Student: The target is methylated-DNA--protein-cysteine methyltransferase from Cellvibrionales.

Target sequence: MTIHALAMESPLGKLQLVSEADYLIELNWEGAHKVLNSTARSEPVVLTTAAHELSQFFSGQRYEFSVPIKPKGTAFQLSVWRELQAIPWGMTCSYRDIAERLGKPTGSRAVGGAVGRNPIPVIIPCHRIVGASGALTGFSGGLQNKKILLECEGNRL

Starting minibinder sequence: MSEEERDRATRESKGGRFSWRDLKRLVAKARRAERENVKRRFILSALKIAEFLGKKGVIDISRHKEAIRRAKAEEGEPEEHVDALEELIASQ

Tutor: The structures and binding effects here are model predictions, so experiments might show something different.

Student: What does R63K do? The binder's Arg63 sits in a loop, without steady target contact.

Tutor: It is predicted to be neutral. Lys63 makes no lasting contact either, and the starting design remains the template.

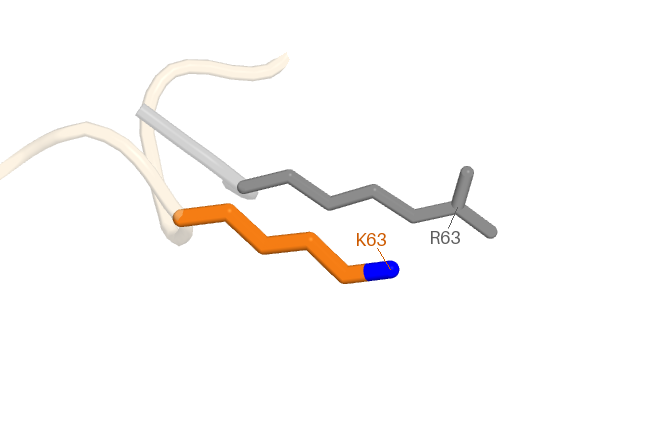
R63K, with no target residue near enough to draw; close-ups show old side chains in gray, new ones in orange and target residues in blue. These views use one predicted model apiece and draw its polar contacts as dashes; some don't hold up in repeat predictions, and the text doesn't count them.

Student: And W20Y/L26I/R41Y/R63K? In binder helix 2, Trp20 has no steady contact and Leu26 touches the target's Met91. Arg41, in helix 3, lies against the target's Tyr63 and Trp89.

Tutor: This design is predicted to be beneficial and becomes the template. Ile26 adds contact with the target's Pro88. Tyr41 keeps arginine's partners, reaches the target's Glu64 and hydrogen-bonds to the Trp89 backbone. A ring may suit that aromatic patch, though no single substitution can take the credit.

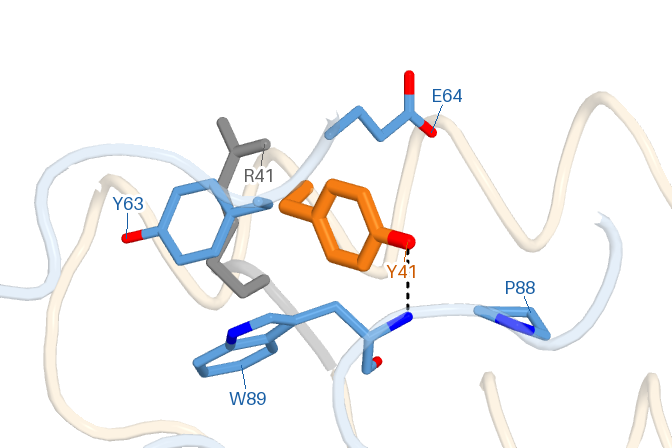
R41Y beside target residues Tyr63, Glu64, Pro88 and Trp89.

Student: What about D22W/R25L/N37Y/V38Y? Asp22 forms a salt bridge with the target's Arg101, and Arg25 contacts its Met91 and Thr92 backbone. Asn37 hydrogen-bonds to the target's Tyr63, while Val38 touches that ring and Trp89.

Tutor: The prediction is strongly deleterious, with no reliable placement of the binder. Lost polar contacts or crowding by three new aromatic side chains could be responsible.

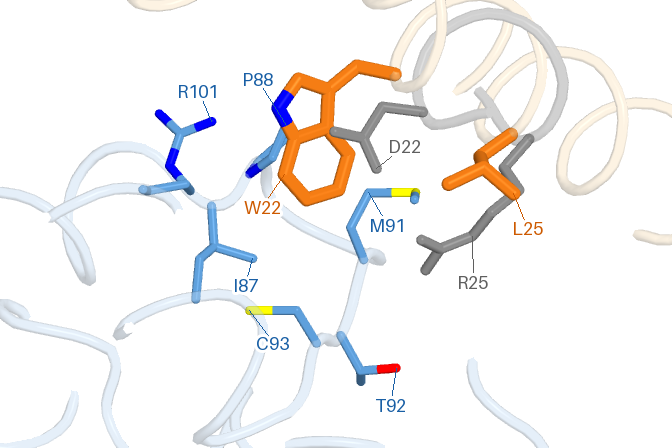
D22W/R25L near target residues Met91, Thr92 and Arg101.

Student: E77D shortens a binder loop residue that has no steady target contact. Does it matter?

Tutor: It is predicted to be neutral, so the template stays. Asp77 keeps the charge and is likewise uninvolved in the interface.

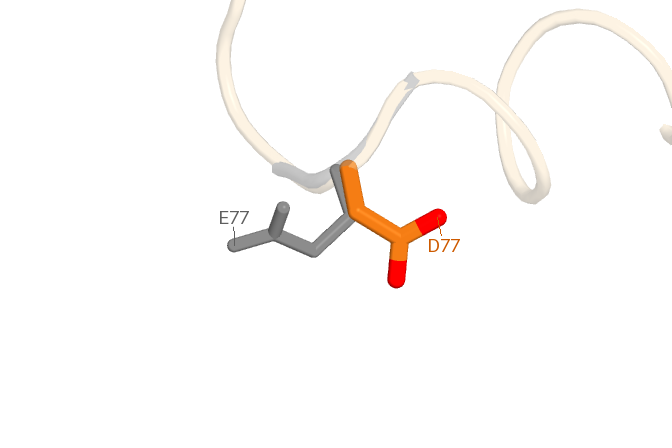
E77D, with no target residue close enough to show.

Student: How does Y41W fare? Tyr41 contacts the target's Tyr63, Glu64 and Trp89.

Tutor: It is predicted to be strongly deleterious. Trp41 retains those contacts, although the binder's Val38 loses touch with the target's Tyr63. The larger ring may fit awkwardly, but the contacts hardly explain so large an effect.

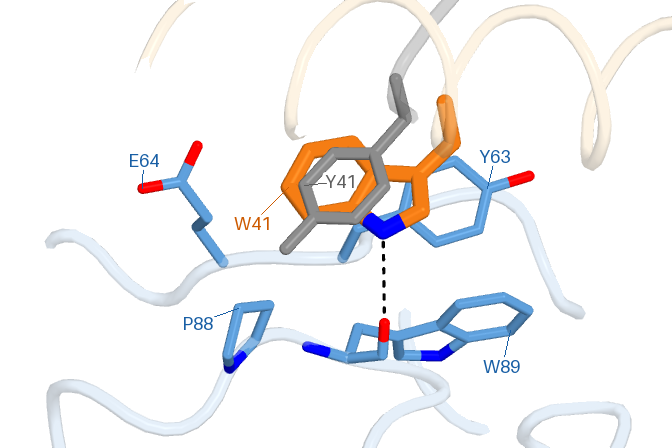
Y41W with target residues Tyr63, Glu64, Pro88 and Trp89.

Student: Next is D22G/R25K/I26R/V38I. Asp22 pairs with the target's Arg101, Arg25 meets its Met91 and Thr92, Ile26 its Pro88 and Met91, and Val38 its Tyr63 and Trp89.

Tutor: Together they are predicted to be highly deleterious, leaving the binding arrangement uncertain. Glycine may weaken helix 2, and arginine brings charge to a hydrophobic contact, but their effects cannot be separated.

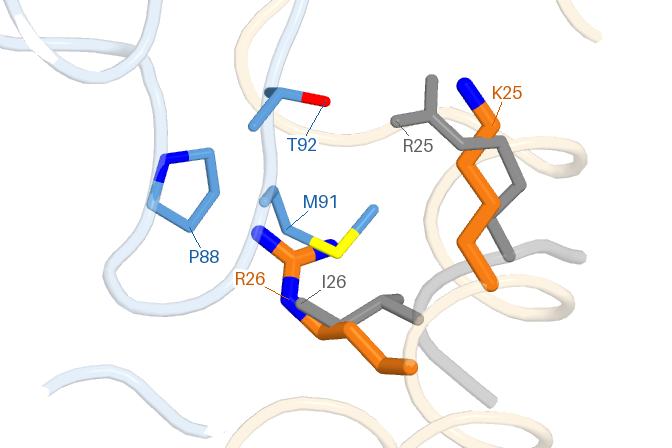
I26R and R25K near target residues Pro88, Met91 and Thr92.

Student: What if only Asp22, the partner of the target's Arg101, changes, as in D22Q?

Tutor: That is predicted to be strongly deleterious, and no dependable complex emerges. Glutamine is longer and uncharged, so this template may need a short acidic side chain facing the arginine.

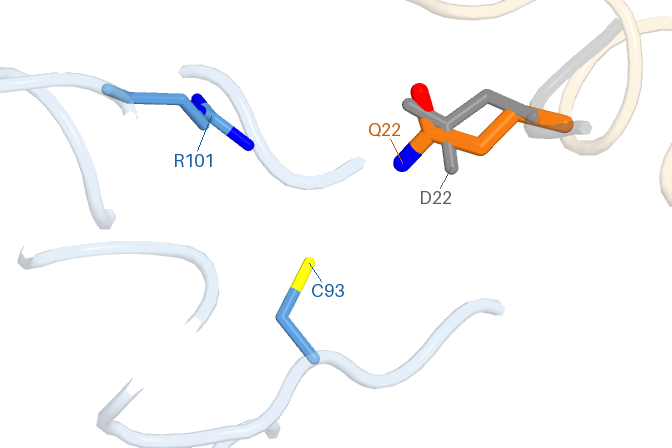
D22Q beside target residues Cys93 and Arg101.

Student: And R17K? The binder's loop residue Arg17 makes a salt bridge with the target's Glu83, touches Ala86 and hydrogen-bonds through its backbone to Arg101.

Tutor: The predicted effect is strongly deleterious. Lys17 keeps the latter two contacts but loses the salt bridge, and a new hydrogen bond from the binder's Lys29 to the target's Asn155 does not compensate. Arginine's longer reach and forked tip probably matter beyond its charge.

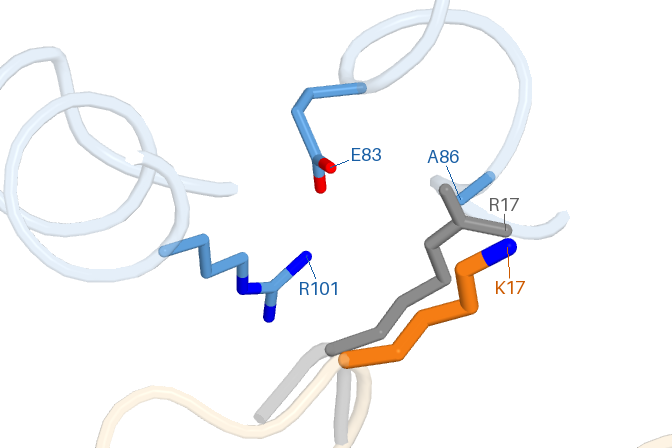
R17K with target residues Glu83, Ala86 and Arg101.

Student: N37E replaces the helix 3 residue that hydrogen-bonds to the target's Tyr63. What happens?

Tutor: It is predicted to be neutral and is not kept. Glu37 only grazes that tyrosine, suggesting the hydrogen bond contributes little.

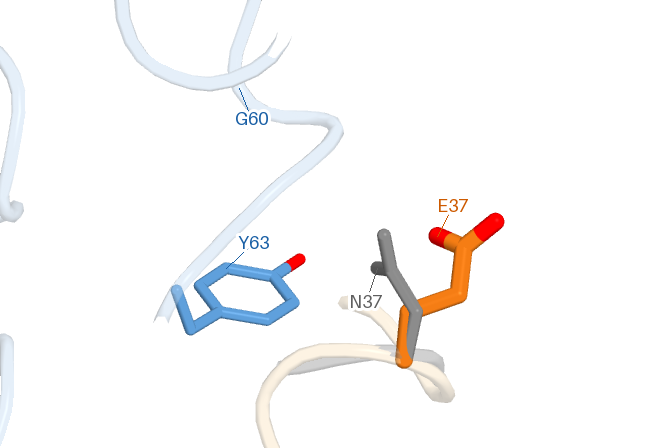
N37E near target residues Gly60 and Tyr63.

Student: How about R17Y/D22S/K29R/F42L? Arg17 and Asp22 pair with the target's Glu83 and Arg101. Lys29 contacts its Gly90 and Met91, and Phe42 its Trp89 and Gly90.

Tutor: This design is predicted to be severely deleterious, and its position on the target is unresolved. Removing both salt-bridging residues is a plausible cause, since single substitutions at each also fare badly.

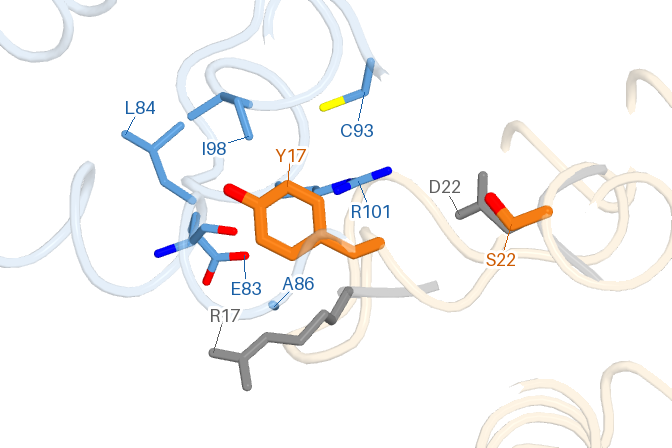
R17Y and D22S, overlaid on the template's pose, near target residues Glu83, Ala86 and Arg101.

Student: What does R35N do? Arg35, in the binder loop before helix 3, only brushes the target's Gly60 and Tyr63.

Tutor: It is predicted to be strongly beneficial, giving a new template. Asn35 has no steady target contact, but the binder shifts. Its Phe18 and Asp22 now touch the target's Met91, and Lys29 hydrogen-bonds to Asn155. The binder's Arg25 and Ile26 leave the target's Met91 and Pro88, respectively. Even Asp22's salt bridge disappears, so it is not essential in every pose. Asparagine may reshape the loop, though the contacts do not clearly explain the gain.

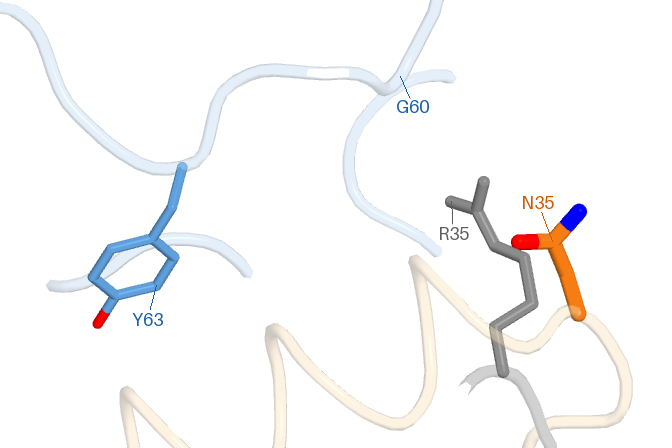
R35N near target residues Gly60 and Tyr63.

Student: And I26A, where Ile26 rests against the target's Met91?

Tutor: A strongly deleterious effect is predicted, with no trustworthy docking. Alanine is probably too small to cover the methionine as leucine and isoleucine do.

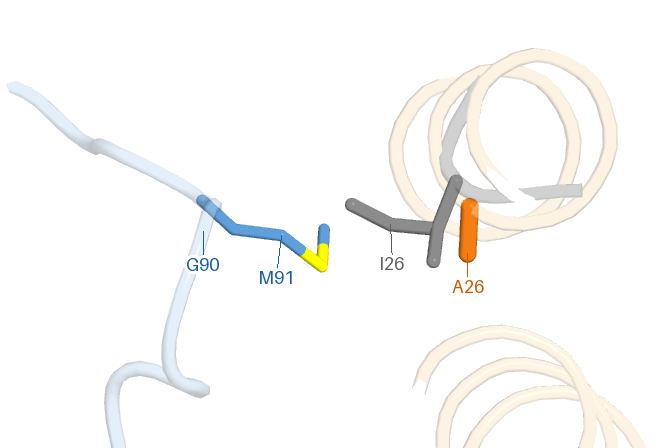
I26A beside target residues Gly90 and Met91.

Student: Consider T10I/A28E/Y41R/F42Y. Thr10 and Ala28 lack steady target contacts. Tyr41 now hydrogen-bonds to the target's backbone from Gly60 to Arg62 and touches Tyr63 and Trp89. Phe42 meets its Trp89, Gly90 and Gly154.

Tutor: The combination is predicted to be strongly deleterious. Ile10 and Glu28 remain uninvolved, and Tyr42 adds hydrogen bonds to the target's Glu153 and Gly154 backbones. Arg41, however, loses the Gly60 to Arg62 loop, and the binder's Phe18, Asn37 and Leu44 also lose contacts. Those losses may outweigh the new bonds.

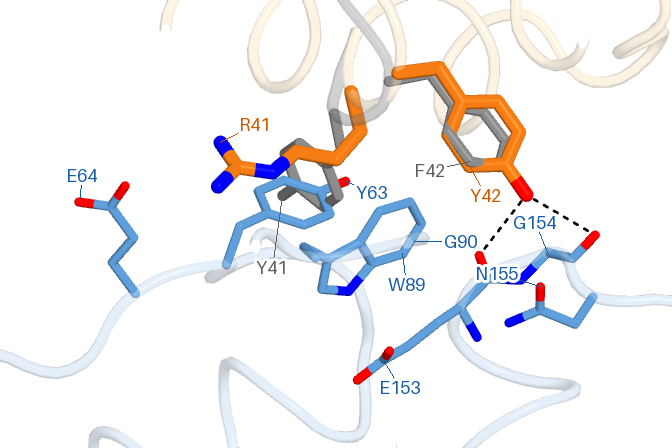
F42Y and Y41R with target residues including Tyr63, Trp89, Glu153 and Gly154.

Student: What about Y41M alone, at that same tyrosine bonded to the target's loop?

Tutor: It is predicted to be deleterious. Met41 still touches the target's Gln61, Arg62, Tyr63 and Trp89, but tyrosine's hydrogen bonds vanish, as does the one from the binder's Asn37 to Gly60. This site seems to favor a hydroxyl-bearing ring over hydrophobic contact alone.

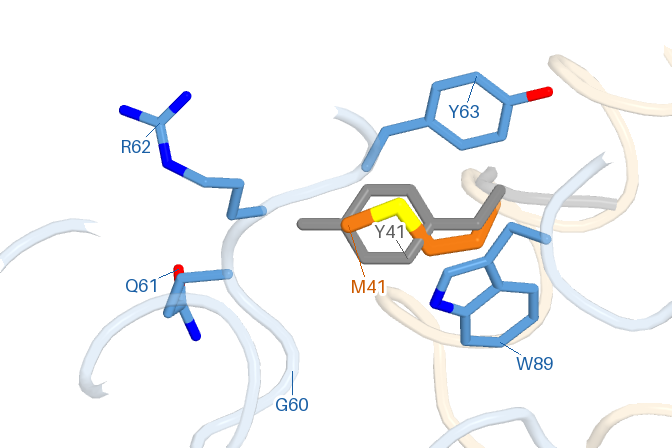
Y41M among target residues Gly60, Gln61, Arg62, Tyr63 and Trp89.

Student: And F42V? Phe42, in helix 3, lies against the target's Trp89, Gly90 and Gly154.

Tutor: This substitution is predicted to be beneficial and joins the template. Val42 touches only Trp89, while the binder's Lys29 settles against both glycines and hydrogen-bonds to the target's Glu153 backbone. The smaller side chain probably makes room for the lysine.

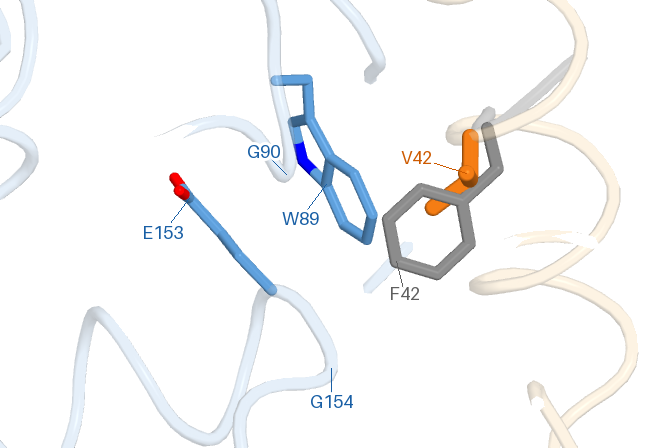
F42V near target residues Trp89, Gly90, Glu153 and Gly154.

Student: How does E34R/V38F/S45Y/K48M fare? Glu34 has no steady contact, and Val38 touches the target's Trp89 and Gly154. Ser45 meets its Pro88 and hydrogen-bonds to Tyr63 and the Trp89 backbone. Lys48 touches that tyrosine and pairs with the target's Glu64.

Tutor: It is predicted to be strongly deleterious, and no convincing bound arrangement results. Large rings may crowd the snug sites at 38 and 45, and methionine cannot form the salt bridge, but none is isolated.

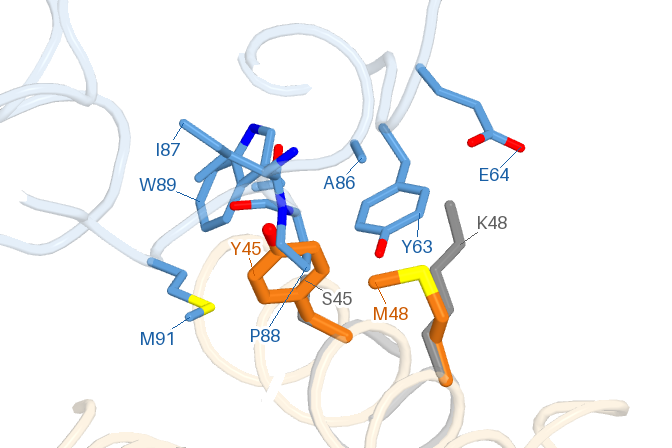
S45Y/K48M, overlaid on the template's pose, near target residues Tyr63, Glu64, Pro88 and Trp89.

Student: Which design is best overall?

Tutor: The one carrying W20Y/L26I/R35N/R41Y/V42 in place of Phe42, together with R63K. It is predicted to improve greatly on the start, with a confidently modelled interface.

Final sequence: MSEEERDRATRESKGGRFSYRDLKRIVAKARRAENENVKRYVILSALKIAEFLGKKGVIDISKHKEAIRRAKAEEGEPEEHVDALEELIASQ

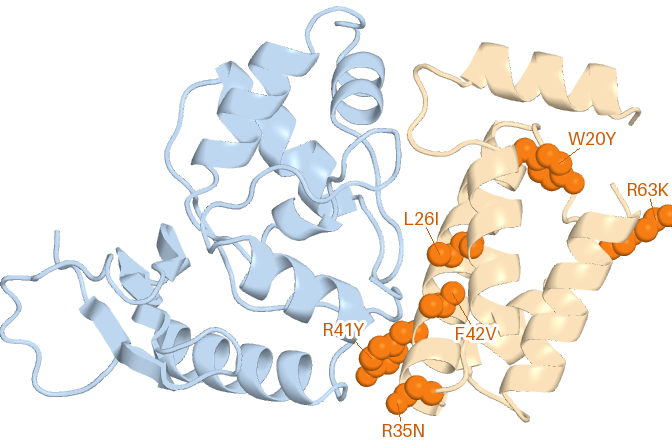
The final complex, with the target pale blue, the binder pale orange and side chains that differ from the start as orange spheres.

Student: So what does this target want from a binder?

Tutor: The predictions favor arginine at binder position 17 for the target's Glu83, and aspartate at 22 and a sizable hydrophobic residue at 26 beside its Met91. Tyrosine at 41 suits the target's Tyr63, Trp89 and the backbone around Gly60. Valine at 42 appears to let the binder's Lys29 reach the target's Gly90 and its Glu153 to Asn155 stretch, and asparagine is preferred to arginine at 35. Val38, Ser45 and Lys48 complete the binder's helix 3 face, although their individual importance is untested.

The predictions argue against lysine at 17, glutamine at 22, alanine at 26 and tryptophan or methionine at 41, and, less certainly, against bulky rings at 38 and 45.